# Editing a minibinder against a Flavobacteriaceae tetratricopeptide repeat protein

Target, a tetratricopeptide repeat protein from Flavobacteriaceae: MNWFSNLFKKKTKNNTSNDNSDSEWDAFISFARGEKYFFNSEWNDALYHFDKAIEKDYKKDDIFELRGMCLQALGYDYDAIEDFNKAIIFSPNNCNLYYNRALSKEVILDYEGEIKDIEKAIELSKQDTQMNRQYNKEAIDSGFRNGVVGLYEIGILRVKSRLEFDNREMNKDYCEEQLKLIKRR

Starting binder: MISFEELFKLLAKYGERNPEIYEKIVKEYAENGNGKEAERIIKFLKKLGFSPEFIKLVVSYFTK

Computed backbone of the complex, before any changes:
Amino acid sequence: MNWFSNLFKKKTKNNTSNDNSDSEWDAFISFARGEKYFFNSEWNDALYHFDKAIEKDYKKDDIFELRGMCLQALGYDYDAIEDFNKAIIFSPNNCNLYYNRALSKEVILDYEGEIKDIEKAIELSKQDTQMNRQYNKEAIDSGFRNGVVGLYEIGILRVKSRLEFDNREMNKDYCEEQLKLIKRR
Amino acid sequence: MISFEELFKLLAKYGERNPEIYEKIVKEYAENGNGKEAERIIKFLKKLGFSPEFIKLVVSYFTK
Repeated sequence: MNWFSNLFKKKTKNNTSNDNSDSEWDAFISFARGEKYFFNSEWNDALYHFDKAIEKDYKKDDIFELRGMCLQALGYDYDAIEDFNKAIIFSPNNCNLYYNRALSKEVILDYEGEIKDIEKAIELSKQDTQMNRQYNKEAIDSGFRNGVVGLYEIGILRVKSRLEFDNREMNKDYCEEQLKLIKRR
Repeated sequence: MISFEELFKLLAKYGERNPEIYEKIVKEYAENGNGKEAERIIKFLKKLGFSPEFIKLVVSYFTK
């Protein structure tokens, strides 16, 4: 397991802080525990340990992404948006952050903000970066031939179709005509 | 049989608020689907932001 060597990789320059090493170790251990629970879908336990890591001044940019996803899974969508905002400051070209923020914006009924975030995610996902190559591999391996762009395009299609459908719920005649077209098949 | 990606395109366009349509779409993809395929579908319904209410409907389809 390379989590300890990853901490030292972040300190690639000569670092002479003697007490700072113990504090960073404690913060990293809290983060590692949070990650363990996160990947087991234990959202409350993950959130607790991510909070502990942040209290100990954990400085890695991925903690706000992961804590935001915990908050989102627990239904704390306003708090999740704030964490995704923080994560975006550290990683403004990470398309998944915008898409995850969009999912929480939907729950709080900010559809305009949701669409803008998904459009940003689509724009960013088209860049040829190591991060996007990994996202694309995961999406293709899962059955999405167009990669992560395809996932985001399905996401924005869903939002736009929902908004169009909600408007048409107030127009029952339109809904009845759509059902007739399907039944004829 | 439709592809996995096309399943989610159709569900995104038609499925969340149209109970008769979503069942037809899921059936077209996964007639007599098994538990592994159901888990995979549920994973991506969540990832694509489908509502918990709709996800419960799809779960019910595969369990009964």

All structures and binding effects described here were predicted by computation, and none was measured.

## Step 1: alanine 12 to threonine and glycine 49 to tryptophan

This pair of edits ranked far worse than the starting design. In the binder's first helix, Ala12 had rested against the target's Leu157 and Arg158, while the backbone of loop residue Gly49 hydrogen-bonded to that same arginine. The variant had no reliable pose. Either larger side chain may have crowded this patch.

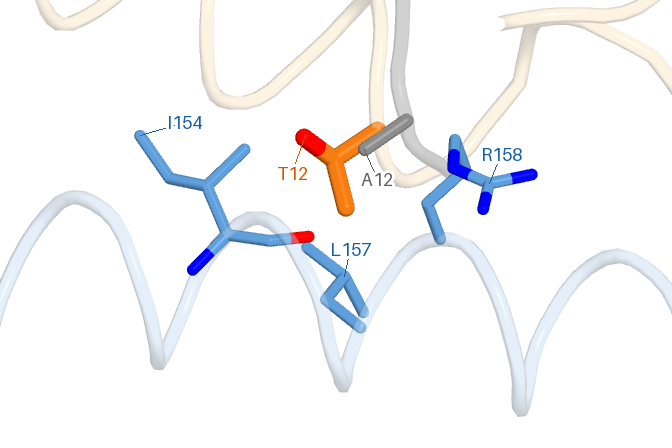
Alanine 12 to threonine, overlaid on the earlier pose, with the old side chain gray, the new one orange and the target's Ile154, Leu157 and Arg158 blue. Each close-up shows one of several predicted models, with close polar atoms joined by dashes; the discussion ignores those that don't recur across predictions.

## Step 2: phenylalanine 44 to tyrosine

This edit in the third helix outperformed the starting design in silico and was kept. Tyr44 preserved the phenylalanine's packing against the target's Ser142, Phe144 and Leu151 and added a hydrogen bond to Ser142. A ring bearing a hydroxyl seemed to suit this partly greasy, partly polar site. The binder's Lys43 also gained a salt bridge to the target's Glu138.

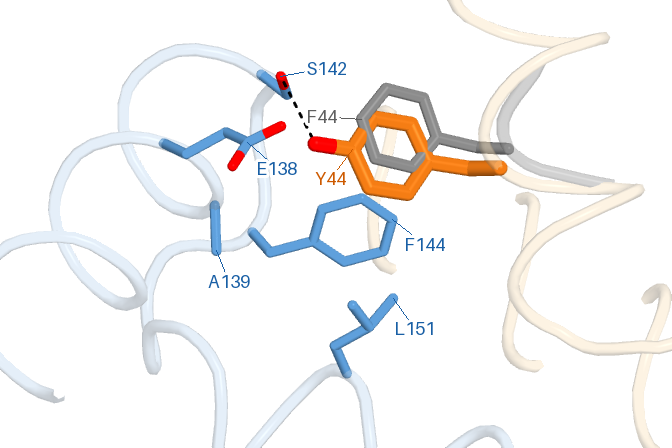
Phenylalanine 44 to tyrosine, beside the target's Ser142, Phe144 and Leu151.

## Step 3: lysine 24 to alanine

The variant was a far poorer predicted binder than the best design so far. Lys24, in the second helix, had made no lasting contact with the target, yet without it no dependable pose emerged. The contacts did not explain why.

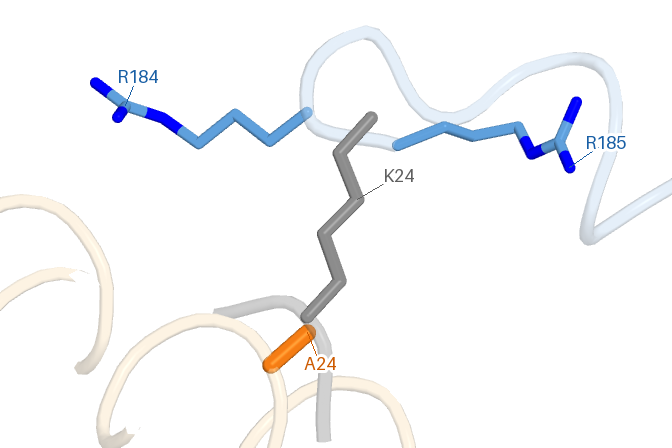
Lysine 24 to alanine, overlaid on the earlier pose, with the target's Arg184 and Arg185.

## Step 4: tyrosine 14 to phenylalanine and asparagine 18 to phenylalanine

Together these edits were superior by the score and were carried forward. The binder's Tyr14 had lacked a stable contact, and Asn18, in the following loop, had only grazed the target's Leu179. Now Phe14 lay against the target's Phe165, Tyr174, Cys175 and Gln178, and Phe18 against Phe165, Asn171, Lys172 and Cys175. The nonpolar rings probably helped by covering more surface, though their shares could not be separated.

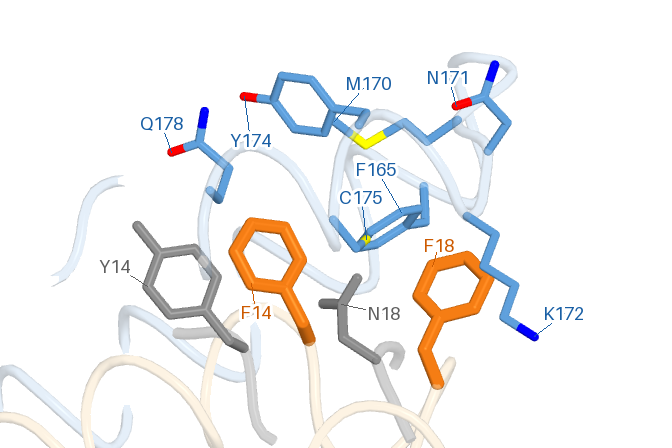
Tyrosine 14 and asparagine 18 to phenylalanine, near the target's Phe165, Lys172, Cys175 and Gln178.

## Step 5: phenylalanine 14 to leucine and phenylalanine 18 to leucine

The double leucine variant ranked far below the best design so far. Leu14 merely brushed the target's Phe165 and Cys175, and Leu18 held only Cys175. The binder's Glu16 also lost its salt bridge to the target's Arg158. Hydrophobicity alone appeared insufficient without the reach and flat faces of the rings.

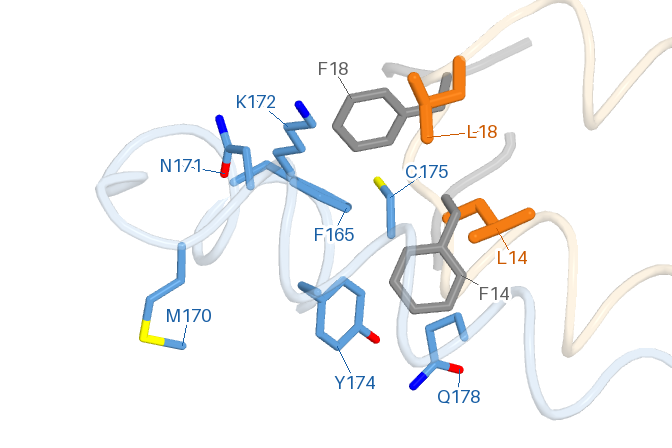
Phenylalanines 14 and 18 to leucine, near the target's Phe165 and Cys175.

## Step 6: alanine 12 to valine

This single edit underperformed by a wide margin in silico. Alanine had fitted against the target's Leu157 and Arg158, whereas valine left the binder without a trustworthy pose. Like threonine, valine branches close to the backbone, which may be awkward in a helix at a close contact.

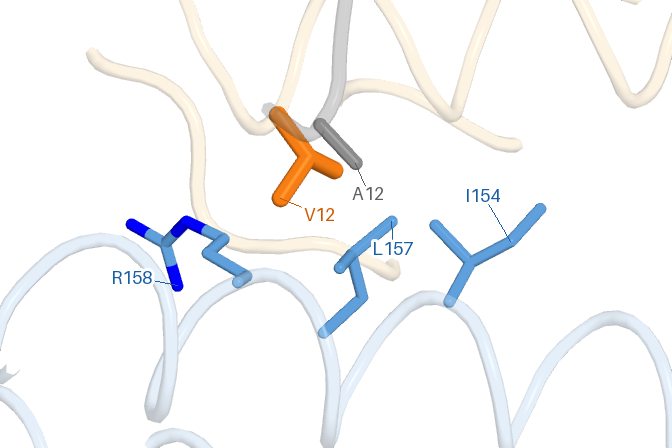
Alanine 12 to valine, beside the target's Ile154, Leu157 and Arg158.

## Step 7: isoleucine 25 to arginine and tyrosine 44 to phenylalanine

The result was inferior by the score. Binder position 25 made no consistent target contact with either side chain. Phe44 kept its packing but lost the hydrogen bond to the target's Ser142, and the binder's Glu16 lost its salt bridge. This agreed with the hydroxyl's apparent value in step 2, although Arg25 may have contributed.

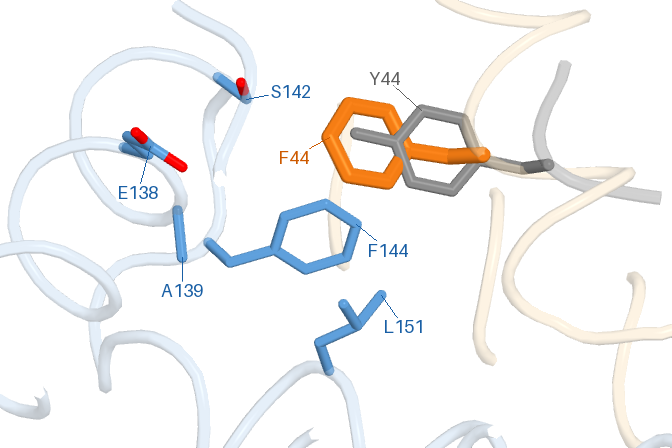
Tyrosine 44 to phenylalanine, beside the target's Ser142, Phe144 and Leu151.

## Step 8: phenylalanine 4 to leucine

Leucine here, early in the first helix, made a much poorer predicted binder. Phe4 had covered the target's Gly143 and Phe144, but Leu4 only skimmed Ser142. The salt bridge from the binder's Lys43 to the target's Glu138 disappeared too. A broad ring probably anchored this loop of the target in a way leucine could not.

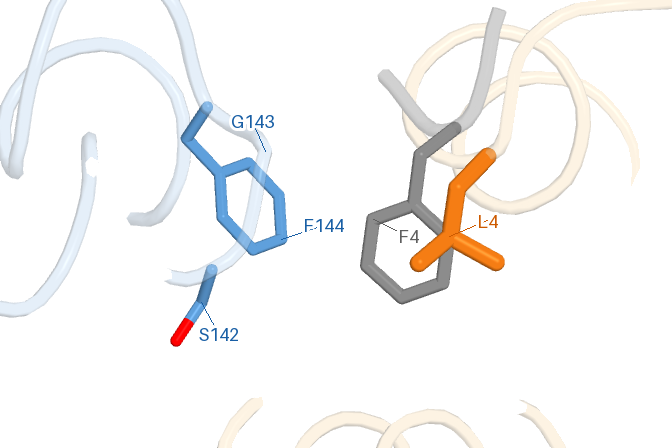
Phenylalanine 4 to leucine, by the target's Ser142, Gly143 and Phe144.

## Step 9: phenylalanine 8 to leucine, lysine 9 to glutamate and arginine 17 to phenylalanine

These first-helix edits ranked better and gave the new best design so far. Leu8 retained contact with the target's Phe144 and Ile154, and Glu9 with Ile154. Arg17 had leaned on the target's Phe165, while Phe17 engaged both Phe165 and Arg162. Removing positive charge near an arginine-rich surface may have helped, as may the added packing, but no edit was tested alone.

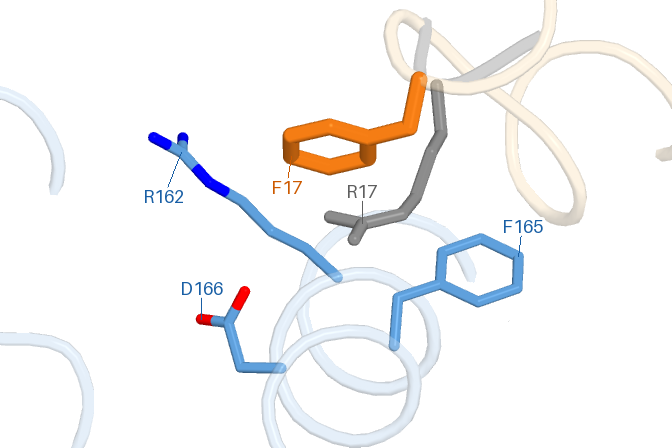
Arginine 17 to phenylalanine, with the target's Arg162, Phe165 and Asp166.

## Step 10: phenylalanine 14 to tyrosine, tyrosine 44 to arginine and glycine 49 to proline

The combination ranked far worse, and its pose was uncertain. The binder's Phe14 had been touching the target's Cys175 and Gln178, Tyr44 had held the Ser142 patch, and Gly49 had lain lightly against Leu103, Glu106 and Arg158. Putting a charge on a largely nonpolar patch or stiffening the loop with proline could each have been costly.

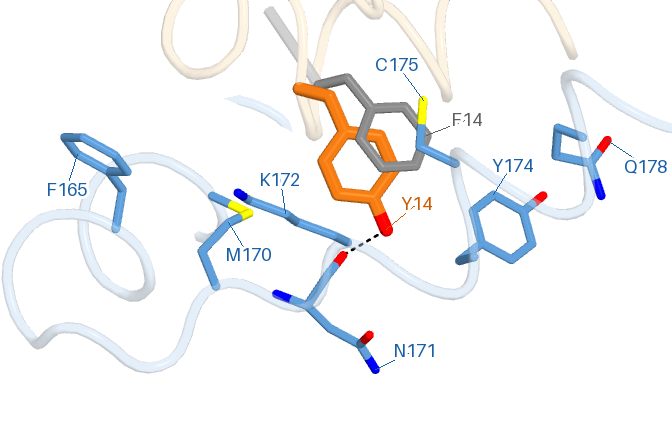
Phenylalanine 14 to tyrosine, near the target's Phe165, Cys175 and Gln178.

## Step 11: alanine 12 to valine

On the updated design, this edit was inferior by the score, though less severely than in step 6. Val12 kept alanine's contacts with the target's Leu157 and Arg158 and added Ile154. Extra contact thus brought no benefit, again suggesting a preference for a small, unbranched side chain.

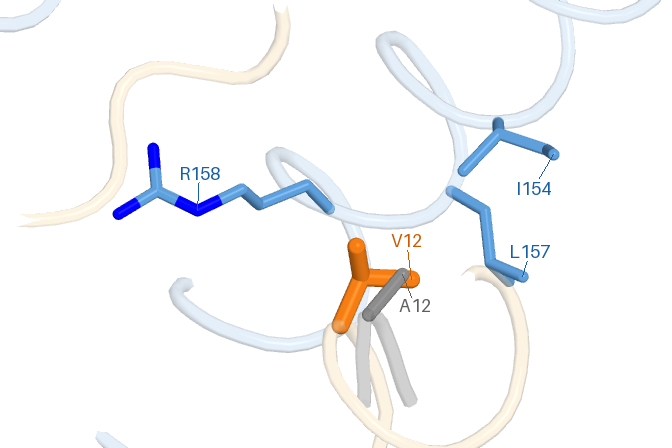
Alanine 12 to valine, with the target's Ile154, Leu157 and Arg158.

## Step 12: lysine 47 to asparagine, leucine 48 to tyrosine and phenylalanine 50 to isoleucine

These edits around the end of the third helix underperformed heavily in silico. The backbones of Lys47 and Leu48 had hydrogen-bonded to the target's Tyr99 and Arg158, respectively. Leu48 had also nestled against the target's Leu151 and Ile154, and Phe50 against Arg158. No credible pose remained. Tyrosine may have been too bulky, but the cause was not isolated.

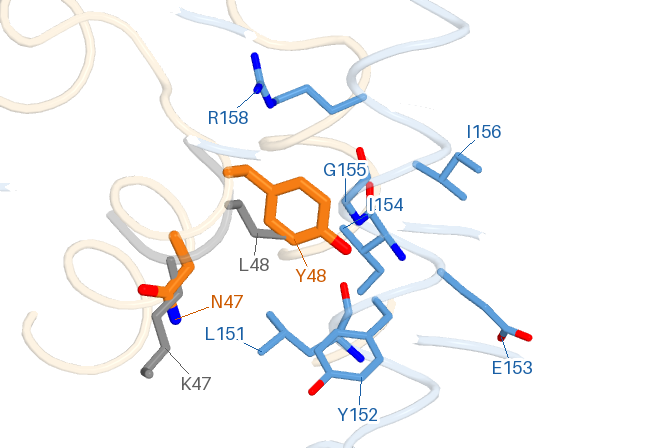
Leucine 48 to tyrosine and lysine 47 to asparagine, overlaid on the earlier pose, near the target's Leu151, Ile154 and Arg158.

## Step 13: leucine 10 to glutamine and phenylalanine 17 to valine

This variant was a far poorer predicted binder. Leu10 had lightly touched the target's Leu179 and Ile182, and Phe17 had covered Arg162 and Phe165. Neither replacement held a contact. The binder shifted, and its Phe14 and Phe18 left the target's Cys175, suggesting that these nonpolar residues supported one another.

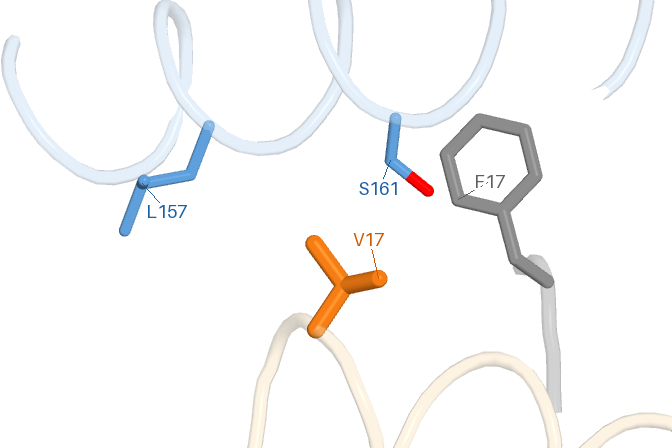
Phenylalanine 17 to valine, with the old binder overlaid on the new pose, near the target's Leu157 and Ser161.

## Step 14: glutamate 37 to aspartate and alanine 38 to valine

The pair outperformed the best design so far in silico and was adopted. Neither position, where a loop enters the third helix, contacted the target steadily before or after. The binder's Lys13 regained packing on the target's Leu157, but any benefit from these edits was presumably indirect.

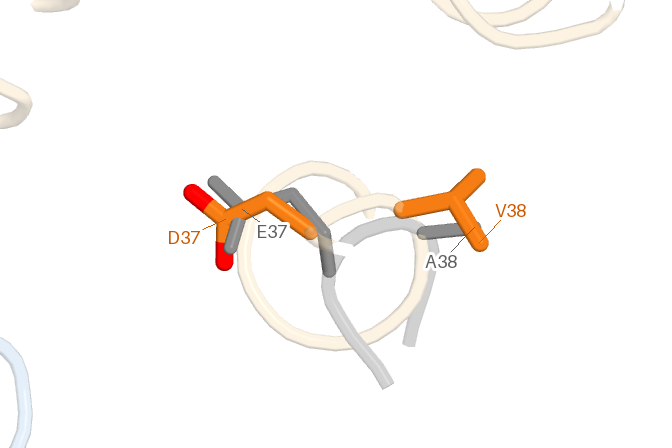
Glutamate 37 to aspartate and alanine 38 to valine, with no target residue close enough to draw.

## Step 15: isoleucine 2 to leucine and glycine 33 to alanine

The ranking was essentially unchanged, and the edits were not kept. Neither of these binder loop positions had engaged the target. Afterwards Leu2 just grazed the target's Arg184 and Ala33 stayed clear, consistent with peripheral roles.

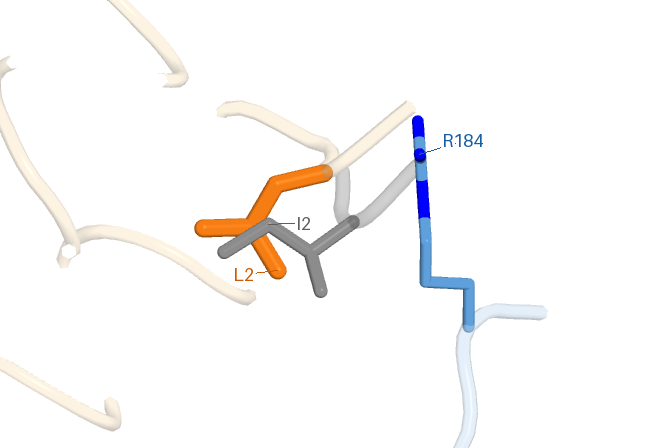
Isoleucine 2 to leucine, near the target's Arg184.

## Step 16: arginine 40 to lysine and isoleucine 42 to valine

These conservative third-helix edits ranked worse. Lys40 reproduced the arginine's packing and its hydrogen bond to the backbone of the target's Ser142, while position 42 remained out of contact. Farther off, the binder's Lys13, Phe18 and Ile21 lost packing on the target's Leu157, Lys172 and Glu176, respectively. The local contacts offered no explanation.

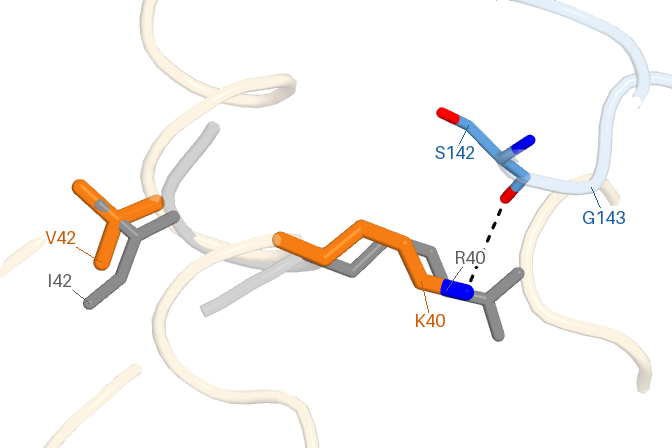
Arginine 40 to lysine and isoleucine 42 to valine, with the target's Ser142 and Gly143.

## Step 17: phenylalanine 4 to tyrosine, phenylalanine 17 to tyrosine and arginine 40 to proline

This set was far inferior by the score and yielded no settled pose. The binder's Phe4 had met the target's Phe144, Phe17 had spanned Ser161, Arg162 and Phe165, and Arg40 had bonded to Ser142. Proline removed that bonding side chain and probably disturbed the helix, so the tyrosines could not be judged separately.

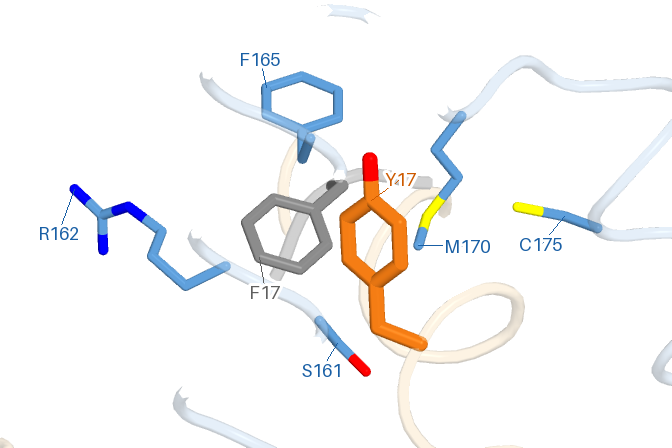
Phenylalanine 17 to tyrosine, overlaid on the earlier pose, with the target's Ser161, Arg162 and Phe165.

## Step 18: leucine 8 to valine and tyrosine 44 to leucine

The smaller side chains ranked far worse than the best design so far. Val8 no longer reached the target's Ile154, and Leu44 lost Leu151 and Ser142, including the hydrogen bond. Both touched only the target's Phe144, probably leaving this patch underfilled.

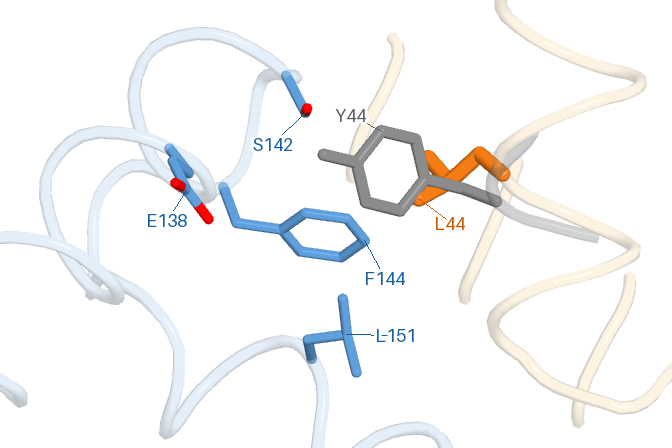
Tyrosine 44 to leucine, beside the target's Ser142, Phe144 and Leu151.

## The final design and what the target favors

The best design overall came from step 14 and also carried the edits of steps 2, 4 and 9. It ranked far better than the start, with a confidently predicted interface.

Final binder: MISFEELLELLAKFGEFFPEIYEKIVKEYAENGNGKDVERIIKYLKKLGFSPEFIKLVVSYFTK

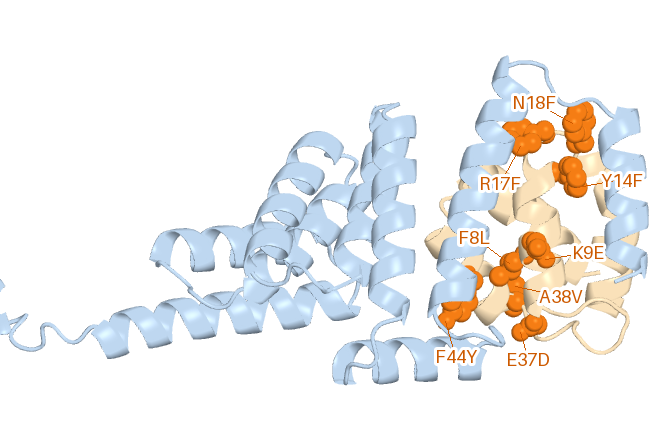
The final complex, with the target pale blue, the binder pale orange and side chains that differ from the start as orange spheres.

The predictions favored broad nonpolar coverage of two target patches. Around the target's Phe144, Leu151 and Ile154, they favored a binder with phenylalanine at 4, leucines at 8 and 48, and a tyrosine at 44 that also hydrogen-bonded to Ser142. Around the target's Phe165 and Cys175, they favored phenylalanines at binder positions 14, 17 and 18, although these were only tested alongside other edits.

Between the patches, alanine was preferred at binder position 12. The final model also held salt bridges from the binder's Glu5, Glu9, Glu16 and Lys43 to the target's Arg145, Arg185, Arg158 and Glu138, respectively.

The predictions argued against branching at binder position 12, replacing Phe4 with leucine and trimming Lys24 to alanine. Less certainly, since the edits came in groups, they disfavored shrinking the rings at 14, 17, 18 and 44, placing proline at 40 or 49, and adding bulk at 48 or 49.